The target was a sugar 3,4-ketoisomerase QdtA cupin domain-containing protein from Cytophagales.

Target sequence: MNHPEPHLLSFKQINNVEGVLISTQDEKGLPFTAKRVFWVMNTTPNSERGGHAHHTTQELMTVLRGTVRIDTETAQGTESFLLDAPTMGLYIPPYCWIKVFPTPDAILCCMASTVYDEADYLRDYPAFKHVIHQQATSK

Starting minibinder sequence: NPGDSYIILDLQWEFMEDGSIKAELTGKASDDLEEEAKEIMDFIAEELRASFGNIDLKTSLIVEPN

Folding the sequences together gives this model.
């Protein structure tokens, strides 16, 4: 099945005297059923995270606090996204190479469509480029 | 990376055919943040076990030198 390119999603925010609730459920919802959530926090300034793609896993990245820049690459090209509010999420399809640059105060939250499986990771950039080149020339 | 500080928490789950939940909470932290990671993980585990009577939750923490 073809997946959409990386793109931003917006989530509903509800404010009241008890606090702020942000929900993935009410608008369009997540574009996949989540099987895993992970958080990355308290990172060294200017550290790069990511440096991989997935064969099958879809992800939705959001920032609970702070700011995160995410650089993406697919067969269609490259794009950079900025997450600076918890109502923003970045959809990441399979075969999308990411580099992630959180601010030190950032709390990155990522929902994933599969459980953790190291075999699903593409961590070798030349191998990734080979795969997406085949996709671009295959028809 | 040596010298880097971080906490990474990872929760994954599966709904079993009998209606139970099998879940795994895994932490990975630089050693300068070990105690903070433990406190966060213990809180999450306590809340999950309190909220879901049918959860089989495993926890683990990997600590790496900073």
């Amino acid at each position: 099945m073809n997946h959409p390119e990386p793109h931003l999603l917006s989530f509903k925010q509800i404010n009241n005297v008890e606090g702020v609730l942000i929900s993935t459920q009410d608008e369009k919802g997540l574009p996949f059923t989540a099987k895993r959530v992970f958080w990355v926090m308290n990172t060294t300034p200017n550290s790069e995270r990511g440096g991989h793609a997935h064969h099958t896993t879809q992800e939705l990245m959001t920032v609970l606090r702070g700011t995160v820049r995410i650089d993406t690459e697919t067969a269609q090209g490259t794009e950079s996204f900025l997450l600076d509010a918890p109502t923003m999420g970045l959809y990441i399809p399979p075969y999308c190479w990411i580099k992630v640059f959180p601010t030190p105060d950032a709390i990155l939250c990522c929902m994933a469509s599969t459980v953790y499986d190291e075999a699903d990771y593409l961590r070798d950039y030349p191998a990734f480029k080979h795969v997406i080149h085949q996709q671009a020339t295959s028809k | 990376n040596p010298g880097d500080s971080y906490i990474i928490l990872d929760l994954q789950w599966e709904f079993m055919e009998d209606g139970s939940i099998k879940a795994e909470l895994t932490g990975k932290a630089s050693d300068d943040l070990e105690e903070e990671a433990k406190e966060i993980m213990d809180f999450i585990a306590e809340e999950l076990r309190a909220s879901f009577g049918n959860i089989d939750l495993k926890t683990s923490l990997i600590v790496e030198p900073n």

No experiment stands behind the structures or binding outcomes described here; all are predictions.

The first round tested W13Q, which was expected to weaken the complex with the target. In the starting design, W13 lay on the binder's first strand, made a backbone hydrogen bond with target K35, and packed against K35, R36 and V37. The glutamine variant could not be placed reliably on the target. A smaller, polar side chain probably could not replace the broad surface of the indole ring. The starting design remained the incumbent, the best design so far.

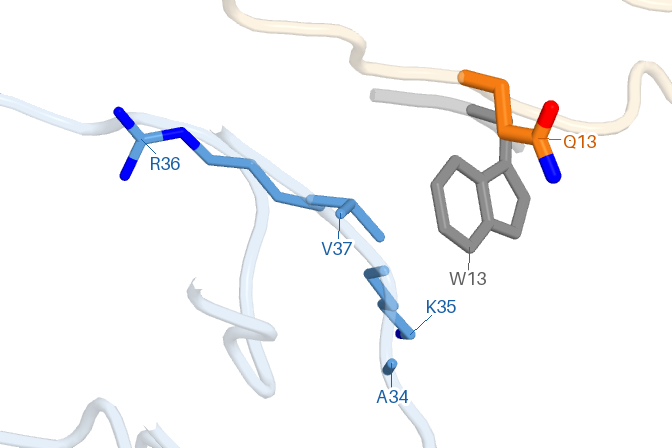
W13Q beside target A34, K35, R36 and V37, with the old side chain in gray, the new one in orange and target residues in blue. The close-ups each come from a single predicted structure, whose polar contacts are dashed; some don't hold up in repeat predictions, and the text doesn't count them.

Round 2 combined Y6F and L33Q, and modelled binding moved upward. Y6, in the loop before the binder's first strand, had made a backbone hydrogen bond with target N42 and rested against target R49. Phenylalanine kept the bond but lost the R49 contact. On the binder's helix, L33 had only grazed N42, whereas Q33 formed a hydrogen bond with it. An amide is a natural partner for asparagine and may explain the gain, although neither change was tested alone. Both were carried forward.

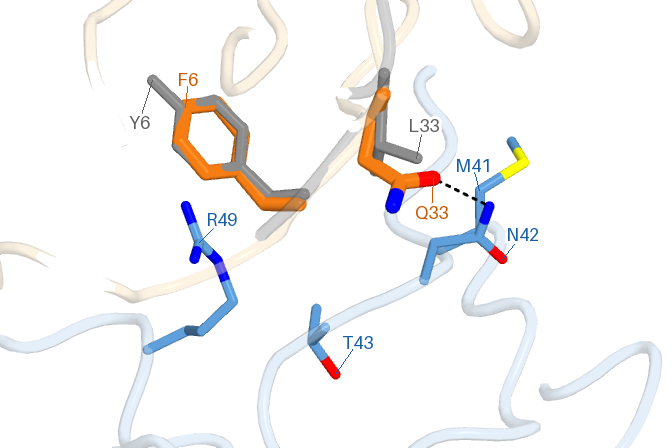
Y6F and L33Q with target M41, N42, T43 and R49.

With W13F in round 3, predicted affinity fell far below that of the incumbent. W13 had been lying across target A34, K35, R36 and V37, and the phenylalanine variant yielded no dependable binding arrangement. Taken with the glutamine result, this suggested that aromatic character alone was insufficient and that the site favored the size and shape of tryptophan. W13 was retained.

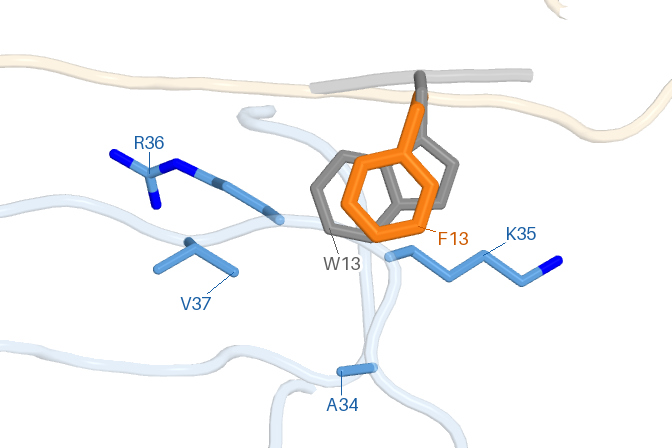
W13F with target A34, K35, R36 and V37.

Introducing Q12H and Q33E in round 4 left predicted binding about the same. Q12, on the binder's first strand, had packed against target R36 and V115 and formed a hydrogen bond to the backbone of target Y116. Histidine preserved the packing without that bond. On the helix, E33 still formed a hydrogen bond with target N42 and also packed against it. Either both changes were tolerated or their effects offset each other. The incumbent stayed.

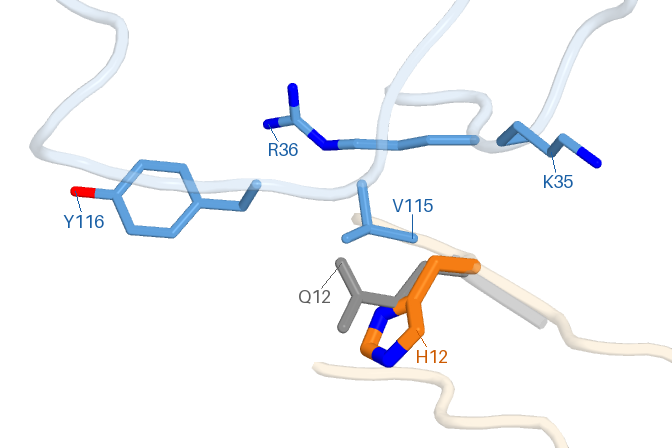
Q12H with target K35, R36, V115 and Y116.

The pair in round 5, L9I and D31T, was expected to strengthen the complex. Binder L9 had made a backbone hydrogen bond with target W39 and packed against W39 and M41. Isoleucine kept both interactions with W39 but gave up M41. Position 31, on the binder's helix, had no lasting target contact in either form. The contacts therefore did not explain the gain. Isoleucine's branched side chain favors strand conformations, which may have helped, but its contribution could not be separated from that of D31T. Both entered the incumbent.

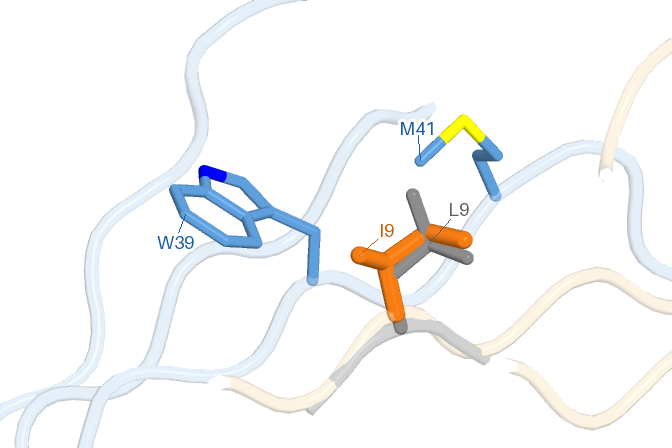
L9I with target W39 and M41.

After E17D and E36K in round 6, computed binding moved downward. Binder position 17 lay in a loop and made no persistent contact with the target before or after the change. E36, on the binder's helix, had formed a hydrogen bond with target N42, which lysine merely brushed. A carboxylate can accept a hydrogen bond from an asparagine amide and lysine cannot, so the charge reversal was a plausible cause, though E17D may have contributed. Neither was kept.

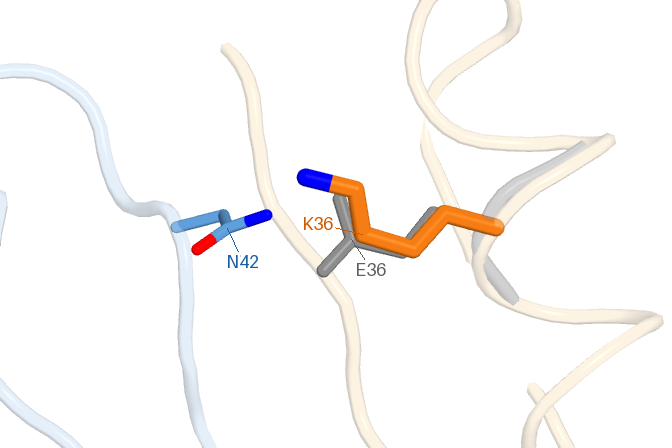
E36K with target N42.

Round 7 paired I9F with Q12D, and predicted affinity decreased sharply. Binder F9 retained the backbone bond and packing that isoleucine had made with target W39. D12 still lay against target R36 and V115, but lost the hydrogen bond to the Y116 backbone. Histidine had lost that bond in round 4 with little net effect, so its absence was an incomplete explanation. The shorter, charged aspartate or the bulkier ring at position 9 may have fitted the strand poorly. The incumbent was unchanged.

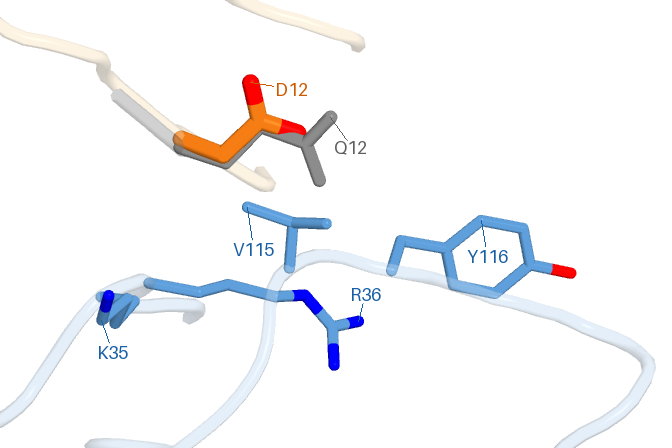
Q12D with target K35, R36, V115 and Y116.

Introducing S5T and D10W in round 8 greatly lowered modelled binding. In the binder's opening loop, S5 had been hydrogen-bonded to target T44, both backbone to backbone and through an additional bond. Threonine kept the backbone pairing, lost the additional bond, and packed against target T43 and T44. On the strand, D10 had formed a salt bridge with target R36 and packed against R36 and F38, while tryptophan kept only the F38 contact. Binder F6 gained packing against target R49. The added packing apparently did not repay the lost polar interactions, with the salt bridge a likely but unisolated part of the cost. Both changes were discarded.

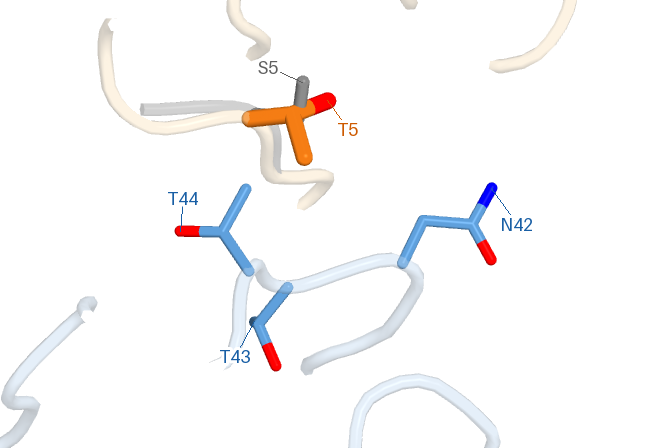
S5T with target N42, T43 and T44.

In round 9, Q12R and Q33N were expected to weaken the complex severely. The incumbent's glutamines had formed hydrogen bonds to the target's Y116 backbone and to N42, respectively. The variant had no trustworthy placement, so its contacts could not be read. Arginine would bring positive charge close to target R36, and the shorter asparagine might fall short of N42, but both explanations were inferences. The glutamines stayed.

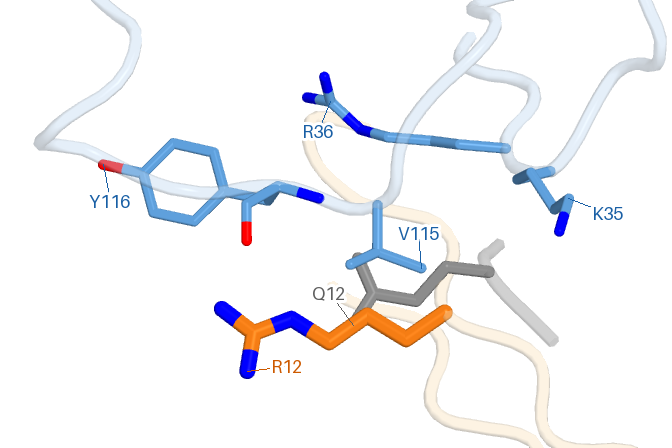
Q12R, with the variant laid onto the earlier design's pose, beside target K35, R36, V115 and Y116.

Round 10 tested L61M alone, and binding moved upward in the model. This position lay on the binder's third strand, where neither leucine nor methionine held a steady contact with the target. The more flexible methionine may have improved packing within the binder, but the interface contacts offered no explanation. M61 was carried forward.

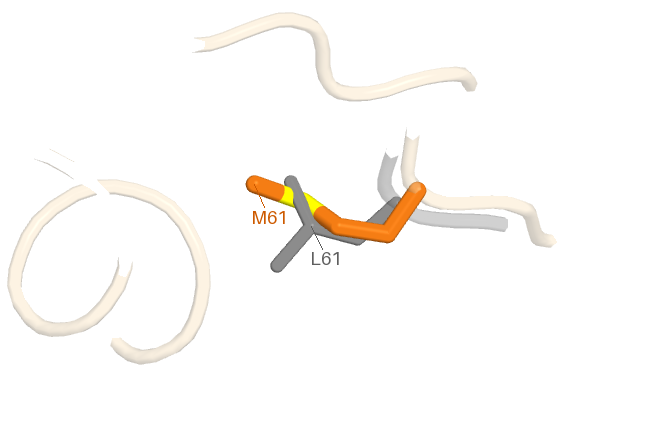
L61M, with no target residue close enough to be drawn.

Following F6W and G53P in round 11, predicted affinity decreased. Binder F6 had made a backbone hydrogen bond with target N42. W6 lacked that bond and only skimmed target M41, N42, T43 and R49. Position 53, in another binder loop, had no stable target contact, although replacing flexible glycine with proline could have strained the fold. Either change might have been responsible, and neither was adopted.

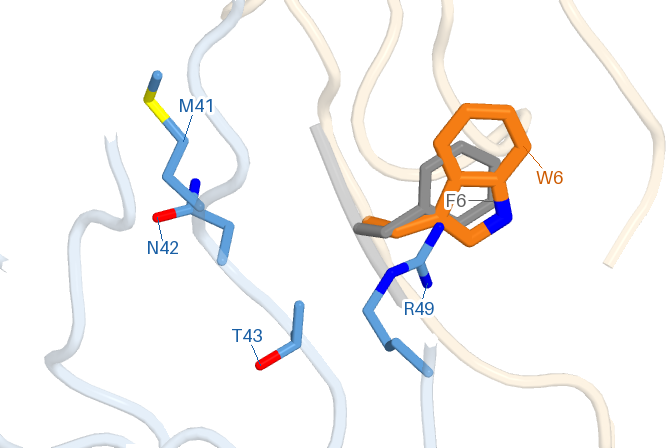
F6W with target M41, N42, T43 and R49.

Introducing F6W by itself in round 12 lowered computed binding. This time the backbone bond to target N42 survived, so tryptophan carried a penalty even with that bond in place. The larger ring gained no steady contact and may have been harder to accommodate in the binder's loop, though the contacts did not reveal a cause. F6 remained.

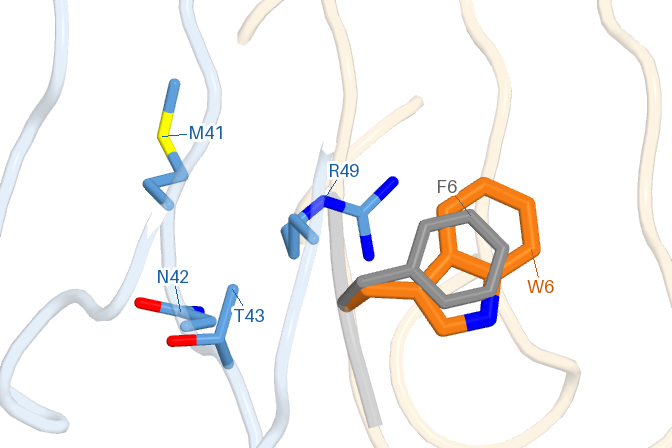
F6W, made alone, with target M41, N42, T43 and R49.

The changes in round 13, I9V and Q12V, were expected to leave the complex much weaker. Binder V9 maintained the backbone bond and packing with target W39. V12 packed against target R36 and V115 but could not supply glutamine's hydrogen bond to the Y116 backbone. Elsewhere, binder D10 gained packing against R36. Valine suits a strand, yet shortening both side chains may have left the interface less well filled. The loss could not be assigned to either change, and the incumbent stood.

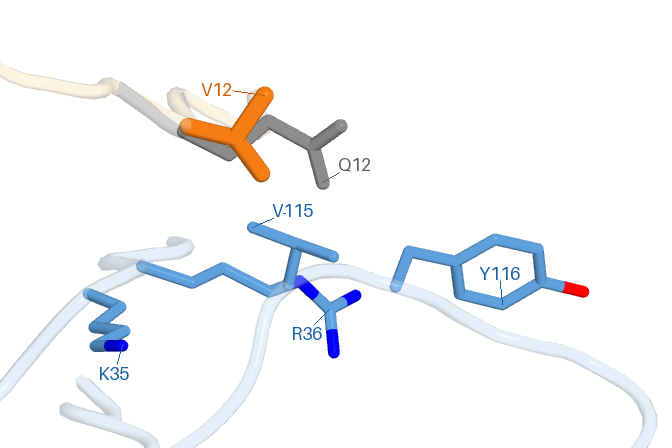
Q12V with target K35, R36, V115 and Y116.

With D4E in round 14, modelled binding moved neither appreciably up nor down. In the binder's opening loop, aspartate and glutamate both packed against target T44. The extra methylene preserved the charge and brought no new interaction, consistent with some tolerance for length here. D4 was kept.

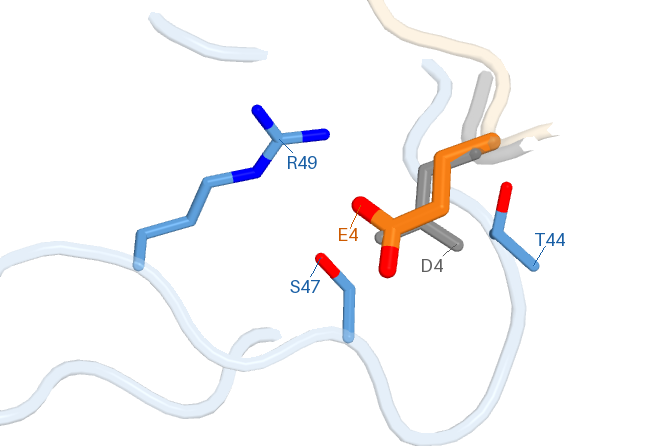
D4E with target T44, S47 and R49.

Predicted affinity decreased when round 15 combined F6W with K38Q. Binder W6 preserved the backbone bond to target N42, and position 38 on the binder's helix had no lasting target contact as either lysine or glutamine. The result resembled F6W alone and gave little evidence of a separate effect from K38Q. Both were set aside.

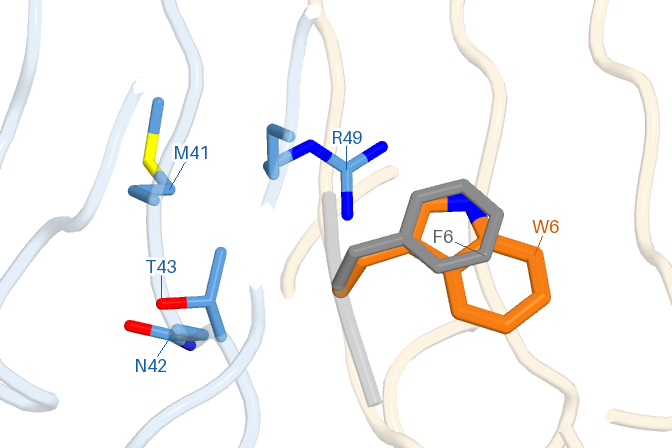
F6W from round 15 with target M41, N42, T43 and R49.

Introducing F6W with F15D in round 16 lowered predicted binding by a large margin. Binder W6 packed against target R49 but lost the backbone bond to N42. Position 15, farther along the binder's first strand, made no sustained target contact in either form. Because the decline exceeded that of F6W alone, exchanging a hydrophobic ring for a charge there may have destabilized the binder's fold. The incumbent was retained.

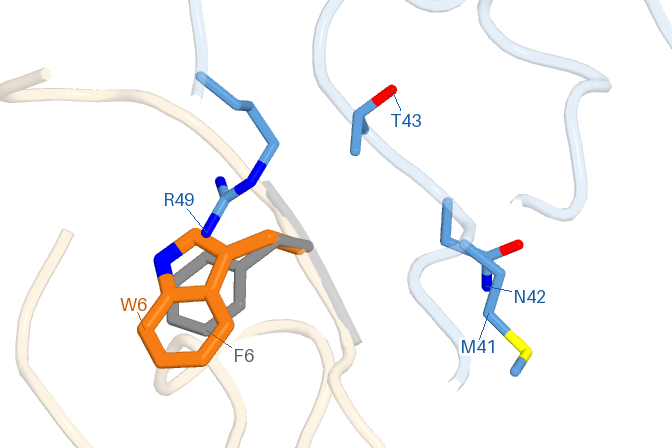
F6W from round 16 with target M41, N42, T43 and R49.

Round 17 joined F6W to M16Q, a pair expected to weaken the complex. Binder W6 again lay against target R49 without the backbone bond to N42. At position 16 of the binder's first strand, neither methionine nor glutamine engaged the target steadily. The same pattern at position 6 had accompanied a steeper decline in round 16, which further implicated F15D in that result. Neither change was carried forward.

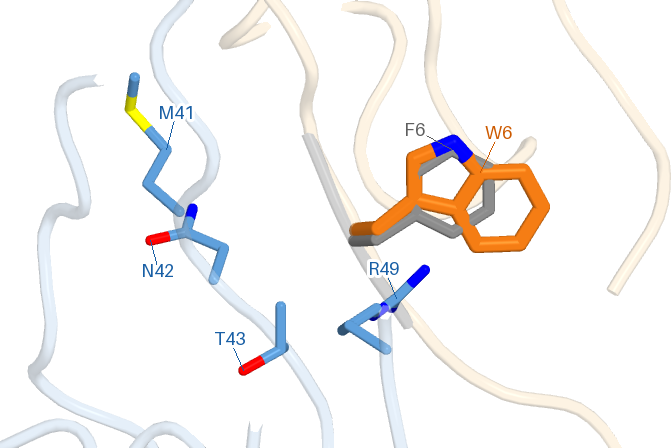
F6W from round 17 with target M41, N42, T43 and R49.

After F6W and D42E in round 18, binding in the model moved downward. Here binder W6 both kept the backbone bond to target N42 and packed against R49. Position 42 on the binder's helix had no persistent target contact before or after. An aromatic ring can interact favorably with arginine, but that contact evidently did not rescue the variant. The incumbent stayed.

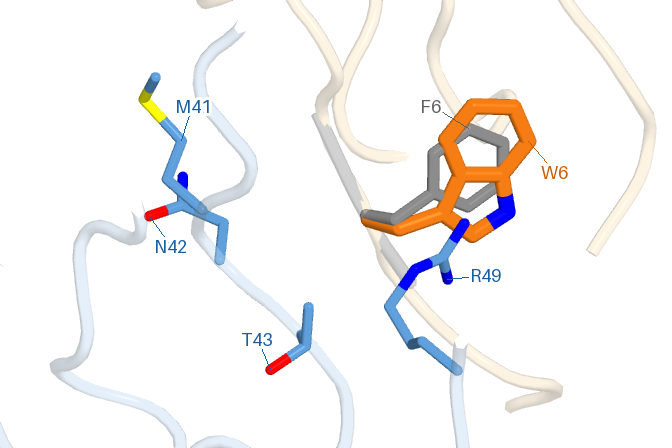
F6W from round 18 with target M41, N42, T43 and R49.

Following D42E and E47A in round 19, predicted affinity was roughly maintained. Both positions lay on the binder's helix, and neither the old nor the new residues made steady target contacts. The result suggested tolerance at these sites and agreed with F6W being the main liability in round 18. The changes were not adopted.

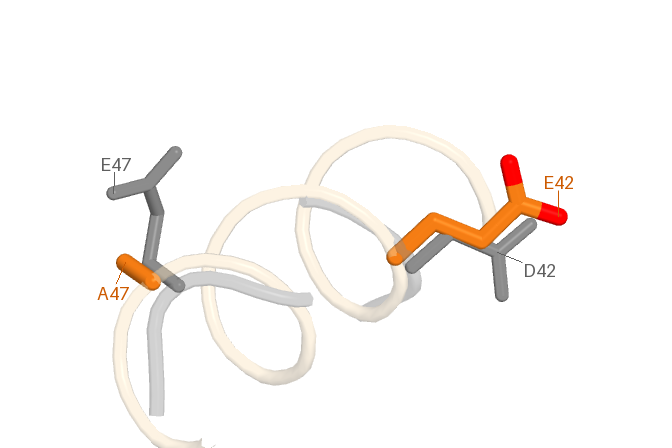
D42E and E47A, with no target residue close enough to be drawn.

The best design overall was the incumbent established in round 10, carrying Y6F, L9I, D31T, L33Q and L61M. It had a confidently modelled interface and was predicted to bind far better than the starting design.

Final sequence: NPGDSFIIIDLQWEFMEDGSIKAELTGKASTDQEEEAKEIMDFIAEELRASFGNIDLKTSMIVEPN

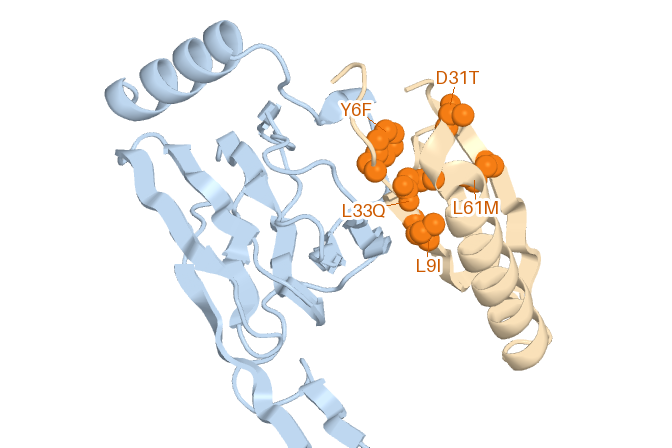
The whole final complex, with the target in pale blue, the binder in pale orange and side chains that differ from the start as orange spheres.

For this target, the predictions favored a binder whose first strand and preceding loop paired backbone to backbone with target residues from K35 to T44. Along that strand, hydrophobic I7, I8, I9 and L11 packed against target M41, V40, W39 and V37, respectively. The clearest side-chain requirement was tryptophan at binder position 13, covering target A34 through V37, where both glutamine and phenylalanine fared poorly.

Around this hydrophobic row, the favored design placed acidic D10 against target R36, Q12 within reach of the target's Y116 backbone, and small, polar S5 beside target T44. Binder Q33 and E36 supplied hydrogen bonds to target N42 from the helix. Histidine at position 12 and glutamate at 33 were tolerated together. Methionine at position 61 improved predicted binding without any steady target contact.

The predictions argued against tryptophan in place of binder F6. With less certainty, because the changes came in pairs, they also disfavored tryptophan in place of D10, lysine at position 36, aspartate, arginine or valine at position 12, phenylalanine or valine at position 9, and aspartate in place of F15.